# Side-chain changes in an antibody against a Sphingomonas DUF6894 protein

The target was a DUF6894 family protein from Sphingomonas, or possibly one domain of it.

Target sequence: MPRYHFHLESNSGTSGNVGDRELADDATAMHEAGKSADEVLMEELALSRPDPRAVVTVERSDGTKVAVVRANAEIEIFPAG

The site covered an acid-rich helical stretch and neighbouring strands and loops. The binder was an antibody Fv, numbered here sequentially along each chain.

Starting sequences: VH: EVQLQQSGAELVKPGASVKLSCTASGFSITDRFMHWVKQRPEKGLEWIGRIIAVSGDTKYDPKFQDKATITADTSSNTAYLQLSSLTSEDTAVYYCAGQRLLIMFYWGQGTTLTVSS VL: DIQMTQSPASLSASVGETVTITCRASGNLDGKVAWYQQKQGKSPQLLVYNANVLADGVPSRFSGSGSGTQYSLKINSLQPEDFGSYYCQHNDLSTATFGGGTKLEIK

Predicted complex (target, then binder):
């Protein structure tokens, strides 16, 4: 099965490799990247980050970029007074 | 340097309560889910629960629901585990751990609790 | 709630051998599995996260693998410092679950 590399960036101050996986195809890899991005975004929302986002990059082992999944939420806060 | 520093060993009598502390340095506990884990002598790791310090939201394993209370004080960068109605079954080492990206990257050194008459 | 079954519960091996520890789950973990090493008297230390990513400073003789409901930790060419206990762990946005542990002893 093809091997994929996943890389994550978020505004929580953490960025890094989130795994190598042998997966059936690119569509499967993109689905897994979407799930990872959603989970990290939800963690950022639970932590009340002011600019919640997660970016997951998917590459084949030869370095070919397959996808970049960007998840974010916008929060507009109205100051008291 | 990232560190979780736990309070010292405790020797308590059955029926009492105890409050264990876990103070972070090198990061703010508002940036983490903070977890507590129990390990009885010669036993495995048991998850107790966690707190999202920024909101105060908690979750517990059902077997600890009536035993444990997890709190946090963001101004002192400290998470707490309170255990009530202590019995010999509560004799264990208790660890705190900080979570980021669904991973427990940082563990405290553990606090030994001994419940004895 | 996800149940995690870790095997074997204990294992005797010699320096230089290769061993494999397995963790099975009652439901799909989507690769969200970590492995921890715990030496006697010490706190657990992260070895592997997201099924197959080595934590910083972990020797390359450790490797993780698996998908779905079954995951493994492999230790090639055991060293004296590798003896101790090993735990698999899964967590989601709310809860965490540990496997029962594997005690790896020198033969």
């Amino acid at each position: 099965m093809p091997r994929y590399h996943f890389h994550l960036e978020s505004n929580s101050g953490t960025s890094g490799n989130v795994g190598d996986r042998e997966l059936a195809d690119d569509a499967t890899a993109m689905h897994e990247a979407g799930k990872s991005a959603d989970e990290v975004l939800m963690e950022e929302l639970a932590l009340s980050r002011p600019d919640p986002r997660a970016v997951v990059t998917v590459e084949r082992s030869d370095g070919t970029k397959v996808a970049v999944v960007r998840a974010n939420a916008e929060i507009e806060i109205f100051p008291a007074g | 340097e990232v560190q979780l520093q736990q309070s010292g060993a405790e020797l308590v009598k059955p029926g009492a309560s105890v409050k264990l502390s876990c103070t972070a340095s090198g990061f703010s506990i508002t940036d983490r889910f903070m977890h507590w884990v129990k390990q009885r002598p010669e036993k495995g790791l048991e998850w107790i629960g966690r707190i999202i310090a920024v909101s105060g939201d908690t979750k517990y394993d059902p077997k600890f629901q009536d035993k444990a209370t997890i709190t946090a004080d963001t101004s002192s960068n400290t998470a707490y585990l309170q255990l009530s109605s202590l019995t010999s079954e509560d004799t264990a080492v208790y660890y705190c751990a900080g979570q980021r990206l669904l991973i427990m990257f940082y563990w405290g050194q553990g606090t030994t609790l001994t419940v004895s008459s | 709630d996800i149940q995690m079954t870790q095997s074997p519960a204990s294992l005797s091996a010699s320096v230089g051998e290769t061993v494999t520890i397995t963790c099975r789950a009652s439901g799909n973990l989507d690769g969200k599995v970590a492995w921890y090493q715990q030496k006697q008297g010490k706190s657990p230390q992260l070895l592997v996260y997201n099924a197959n990513v080595l934590a910083d400073g972990v020797p390359s003789r450790f490797s993780g693998s698996g998908s779905g409901t079954q995951y493994s930790l492999k230790i090639n060419s055991l060293q004296p410092e590798d003896f101790g206990s090993y735990y698999c762990q899964h967590n989601d946005l709310s809860t965490a679950t540990f496997g029962g542990g594997t005690k790896l002893e020198i033969k």

Every structure and binding outcome below was computed, and none was measured. Each trial modified the best design so far, the incumbent, and was compared with it.

## Trial 1

Heavy-chain V54→L and L102→F, with light-chain L93→Y, appeared to leave predicted affinity about where it was. All three side chains grew, but their contacts mostly shifted or faded. Heavy-chain L54 traded target L47 for R49, and F102 only grazed target E39, where leucine had rested. Light-chain Y93 kept target M42 and exchanged E43 for E39. The starting design remained the incumbent.

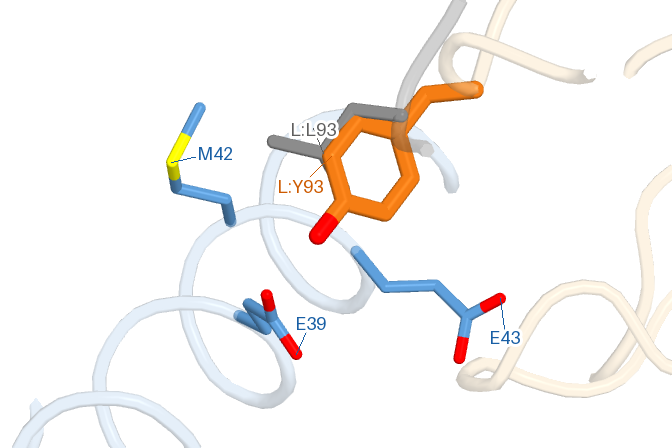
Light-chain L93→Y near target E39, M42 and E43, with the old side chain gray, the new one orange and target residues blue. Only one of the repeated predictions is pictured each time, with dashes for its possible hydrogen bonds; a bond that most other predictions lack is treated as absent in the text.

## Trial 2

Heavy-chain V54→G was introduced, and the predicted outcome for binding was essentially no change. This CDR-H2 valine had lain against target L47 and S48, whereas glycine made no lasting contact. With leucine also tolerated, the position probably contributed little. Valine stayed.

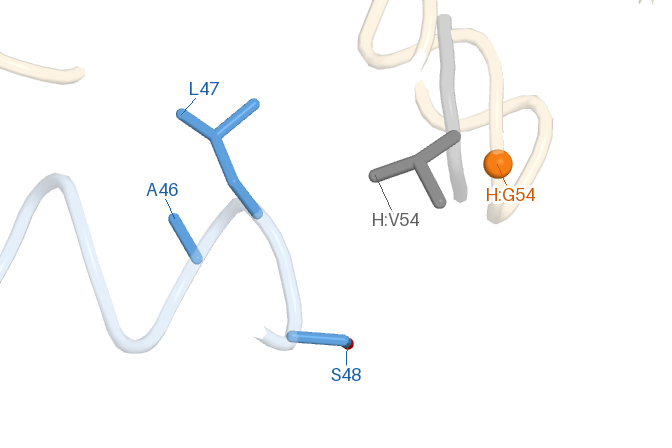
Heavy-chain V54→G beside target A46, L47 and S48.

## Trial 3

After heavy-chain R32→I and R100→Y and light-chain N52→K, predicted binding deteriorated. Heavy-chain R100 had hydrogen-bonded to target T14 and the S12 backbone, and light-chain N52 to the target D20 backbone. Heavy-chain R32 had merely brushed target L47. The variant could not be placed reliably, and no single change could be blamed. None was kept.

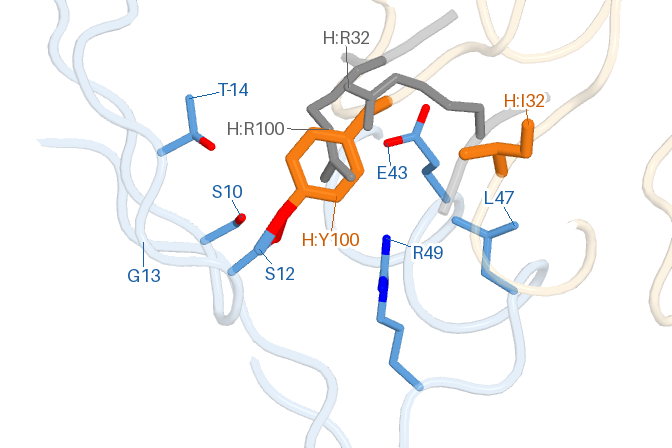
Heavy-chain R100→Y and R32→I, with target S12, T14, E43, L47 and R49.

## Trial 4

Against the incumbent, the heavy-chain F33→R variant lost on predicted affinity. The CDR-H1 phenylalanine had covered target E43, A46 and L47 on the helix. Arginine might have paired with the glutamate, but no dependable pose emerged. A flexible, charged side chain probably suited this largely nonpolar patch poorly.

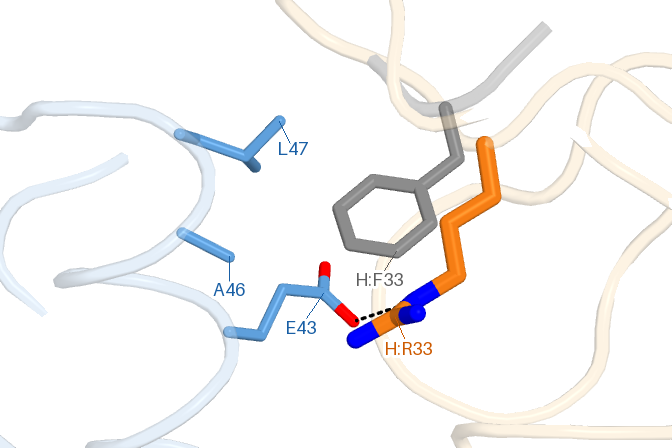
Heavy-chain F33→R at target E43, A46 and L47.

## Trial 5

Heavy-chain D31→Y seemed to leave predicted affinity lower. The aspartate, also in CDR-H1, had lain against target R49 and formed a salt bridge with it. Tyrosine could not supply that charge, a plausible cause of the decline, although the variant's placement was uncertain.

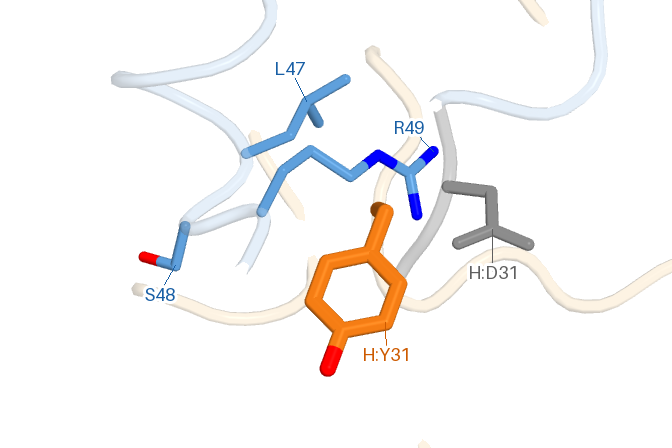
Heavy-chain D31→Y laid onto the earlier design's pose, near target L47, S48 and R49.

## Trial 6

The change was heavy-chain F33→W, and the computed outcome for binding was a decline. Tryptophan preserved aromatic character, yet yielded no trustworthy pose. Its larger ring system may not have fitted where phenylalanine met target E43, A46 and L47, suggesting that shape mattered alongside hydrophobicity.

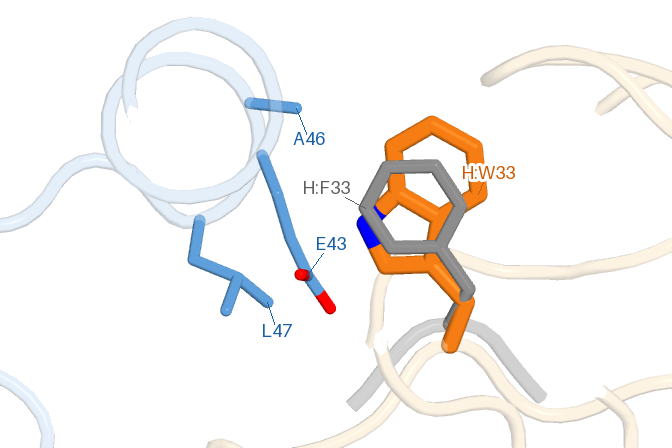
Heavy-chain F33→W next to target E43, A46 and L47.

## Trial 7

Predicted binding after heavy-chain L102→N remained comparable. The CDR-H3 leucine had leaned on target E39, while asparagine found no steady partner. Hydrogen bonds from heavy-chain Q99 to target E43 and from heavy-chain R100 to the target S12 backbone also disappeared. None of these contacts seemed decisive, and the incumbent stood.

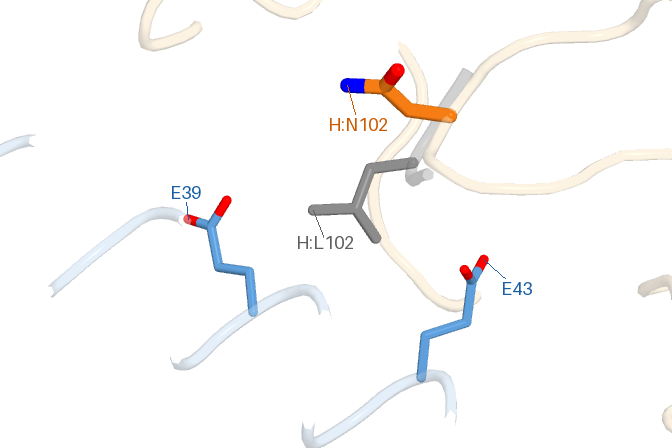
Heavy-chain L102→N near target E39 and E43.

## Trial 8

The heavy-chain F33→N variant lost to the incumbent on predicted affinity. Its binding position was unresolved, but a small polar amide would be expected to cover target A46 and L47 poorly. Charged, larger and smaller replacements had now all fallen short, pointing to a close fit for phenylalanine.

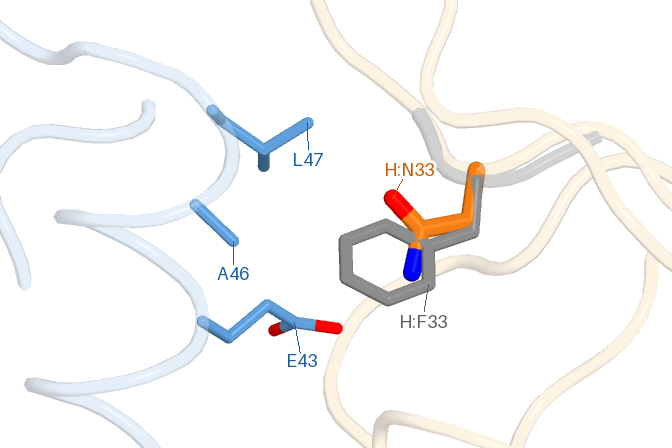
Heavy-chain F33→N laid onto the earlier design's pose, with target E43, A46 and L47.

## Trial 9

It appeared that heavy-chain D31→L lowered predicted affinity. Leucine is closer to aspartate in size than tyrosine is, but again no reliable complex formed in the model. Both replacements removed the negative charge facing target R49, making charge a likelier explanation than bulk.

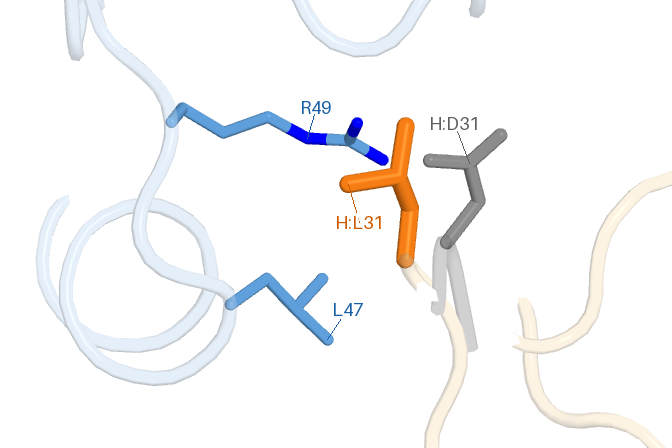
Heavy-chain D31→L laid onto the earlier design's pose, near target L47 and R49.

## Trial 10

Light-chain D30→E was made, with no real change in predicted binding. The longer CDR-L1 acid kept the salt bridge to target K35, lost a backbone hydrogen bond to R21, and sat near acidic E39 instead of E32. Heavy-chain D31 also lost its bridge to target R49, so that pairing was apparently not indispensable in itself. The change was not adopted.

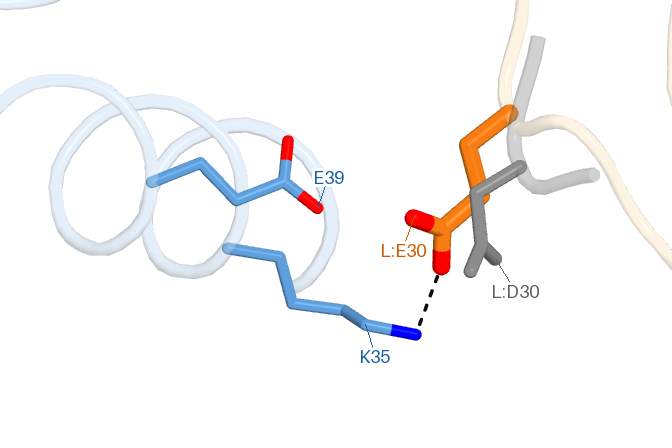
Light-chain D30→E with target K35 and E39.

## Trial 11

Following light-chain K32→R, predicted binding improved. Both side chains formed a salt bridge from CDR-L1 to target E39, though arginine's broad guanidinium group may have engaged the acid better. Light-chain N50 gained a backbone hydrogen bond to target R21, while a few heavy-chain contacts lapsed, so the cause was not clear-cut. This variant became the incumbent.

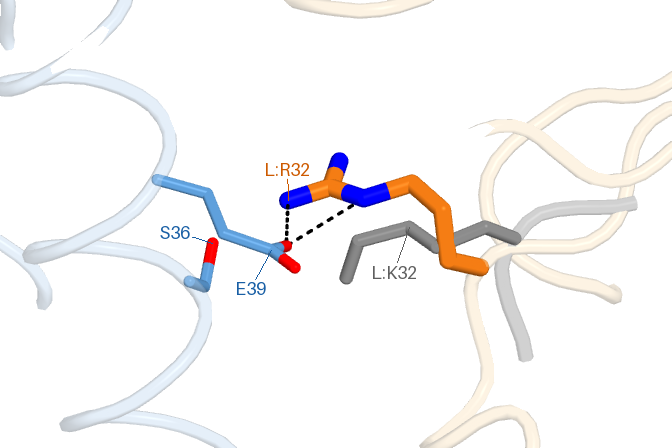
Light-chain K32→R beside target S36 and E39.

## Trial 12

Against the new incumbent, the variant with heavy-chain R32→L and light-chain G31→Y and T95→S roughly tied on predicted affinity. Heavy-chain L32 removed a positive charge near target R49. Light-chain Y31 settled against target R21, which glycine had hardly reached, and light-chain position 95 still had no stable contact. Heavy-chain L101 lost target L8 and V40, perhaps offsetting any benefit. The set was dropped.

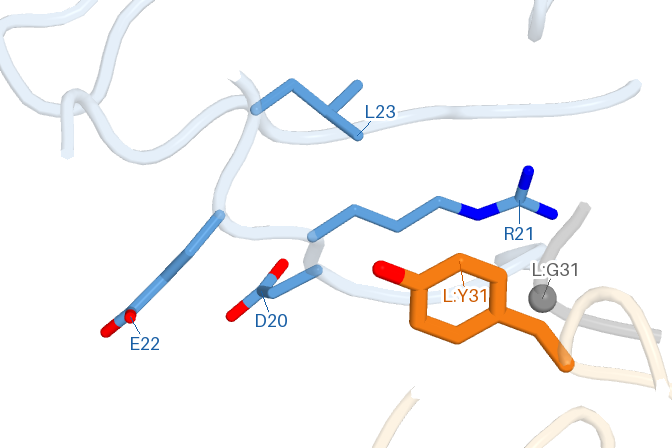
Light-chain G31→Y near target D20, R21, E22 and L23.

## Trial 13

Heavy-chain T30→N and F33→P, with light-chain L93→V, seemed to leave predicted affinity far lower. No credible pose was found. Heavy-chain T30 had only skimmed target L47, while light-chain L93 had rested on target M42 and E43. Losing the heavy-chain F33 ring was the leading suspect, given the earlier single changes, but the other two could have contributed.

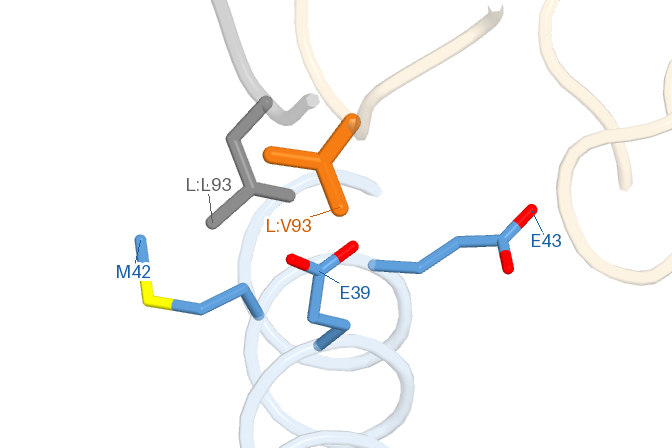
Light-chain L93→V with target E39, M42 and E43.

## Trial 14

The changes were heavy-chain L101→F and light-chain G31→Y and S94→D, and the predicted outcome was an improvement in binding. In CDR-H3, F101 kept leucine's contacts with target L8 and V40 and its backbone hydrogen bond to E43, while touching S10 instead of T14. The ring may have filled this space between strand and helix better.

Heavy-chain R100 exchanged its hydrogen bond to target T14 for a salt bridge with E44, despite nearing positive R49. Light-chain Y31 again met target R21, and light-chain D94, like the serine, had no steady partner. The gain could not be assigned to one change, and all three entered the incumbent.

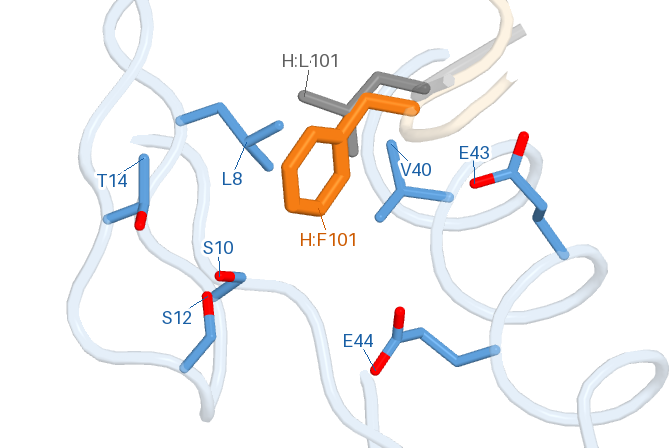
Heavy-chain L101→F among target L8, S10, T14, V40, E43 and E44.

## Trial 15

Predicted binding after heavy-chain R100→S deteriorated sharply. Serine gave up the salt bridge with target E44 and scarcely reached E43. Heavy-chain D31, Q99 and L102 also lost their respective salt bridge, hydrogen bond and packing with target R49, E43 and E39. A long, positive side chain apparently helped seat the loop on the acidic helix, outweighing any repulsion from target R49. Arginine stayed.

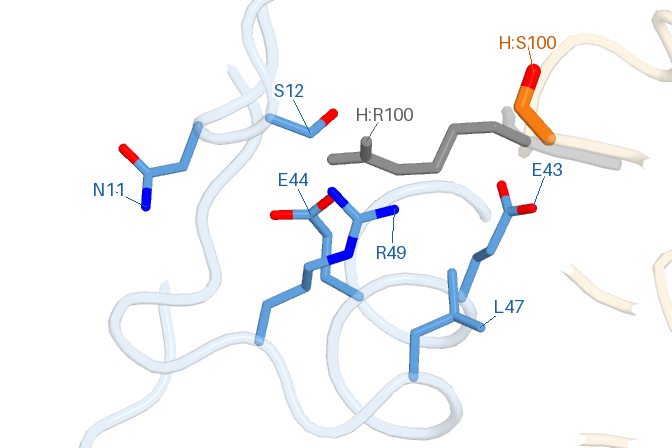
Heavy-chain R100→S near target E43, E44, L47 and R49.

## Trial 16

The variant carrying heavy-chain V54→F, Q99→T and F101→L lost heavily to the incumbent on predicted affinity. Heavy-chain F54 touched target S48 but not L47, and T99 lacked glutamine's hydrogen bond to target E43. Heavy-chain L101 met target T14 in place of L8, S10 and V40. The salt bridges to target E44 and R49 also broke. This was consistent with a useful ring at heavy-chain 101, without isolating its effect. All three were discarded.

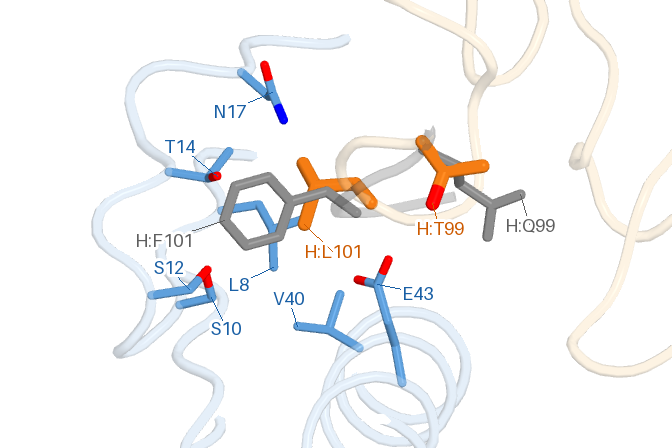
Heavy-chain F101→L and Q99→T, with target L8, S10, T14, V40 and E43.

## Trial 17

Heavy-chain Q99→M appeared to leave predicted affinity higher. Methionine gave up the CDR-H3 glutamine's hydrogen bond to target E43 and made only glancing contact there. The bond was evidently dispensable, but these contacts did not explain the gain. The change was kept.

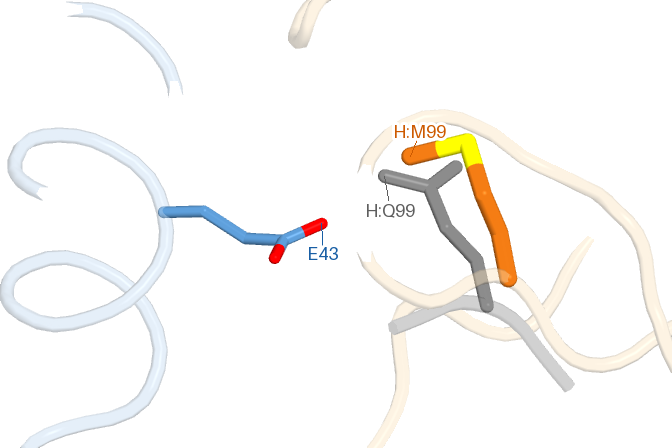
Heavy-chain Q99→M beside target E43.

## The best design and what the predictions favored

The trial 17 variant was the overall best, with a confidently modelled interface and far better predicted binding than the start. It carried heavy-chain Q99→M and L101→F and light-chain G31→Y, K32→R and S94→D.

Final sequences: VH: EVQLQQSGAELVKPGASVKLSCTASGFSITDRFMHWVKQRPEKGLEWIGRIIAVSGDTKYDPKFQDKATITADTSSNTAYLQLSSLTSEDTAVYYCAGMRFLIMFYWGQGTTLTVSS VL: DIQMTQSPASLSASVGETVTITCRASGNLDYRVAWYQQKQGKSPQLLVYNANVLADGVPSRFSGSGSGTQYSLKINSLQPEDFGSYYCQHNDLDTATFGGGTKLEIK

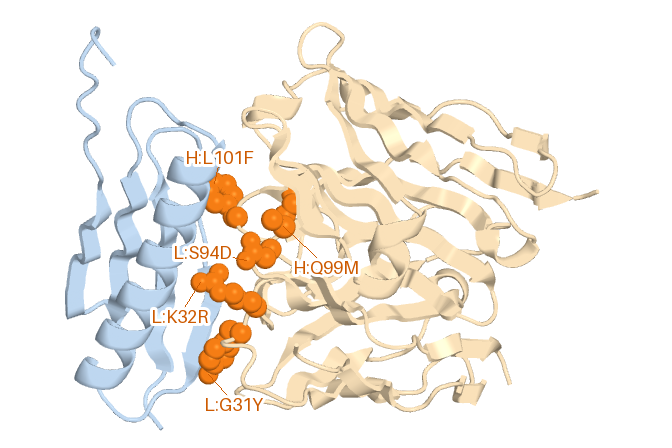
The final complex, with the target pale blue, the binder pale orange and side chains that differ from the start as orange spheres.

The predictions favored phenylalanine at heavy-chain 33 over target E43, A46 and L47, and arginine at heavy-chain 100, which finally bridged both target E43 and E44. They also favored aspartate at heavy-chain 31 opposite target R49. Phenylalanine at heavy-chain 101, against target L8 and V40, and tyrosine at light-chain 31, against target R21, belonged to the best design but were never tested alone.

Arginine at light-chain 32 and methionine at heavy-chain 99 each improved predicted binding as single changes, although the former's bridge to target E39 was absent from the final model. Either acid served at light-chain 30 opposite target K35, and heavy-chain 54 and 102 tolerated smaller side chains.

Overall, the models favored well-fitted rings on the target's nonpolar patches, with complementary charges around them. The changes to avoid were replacing heavy-chain F33, even with a larger aromatic, and removing the charge from heavy-chain D31 or R100.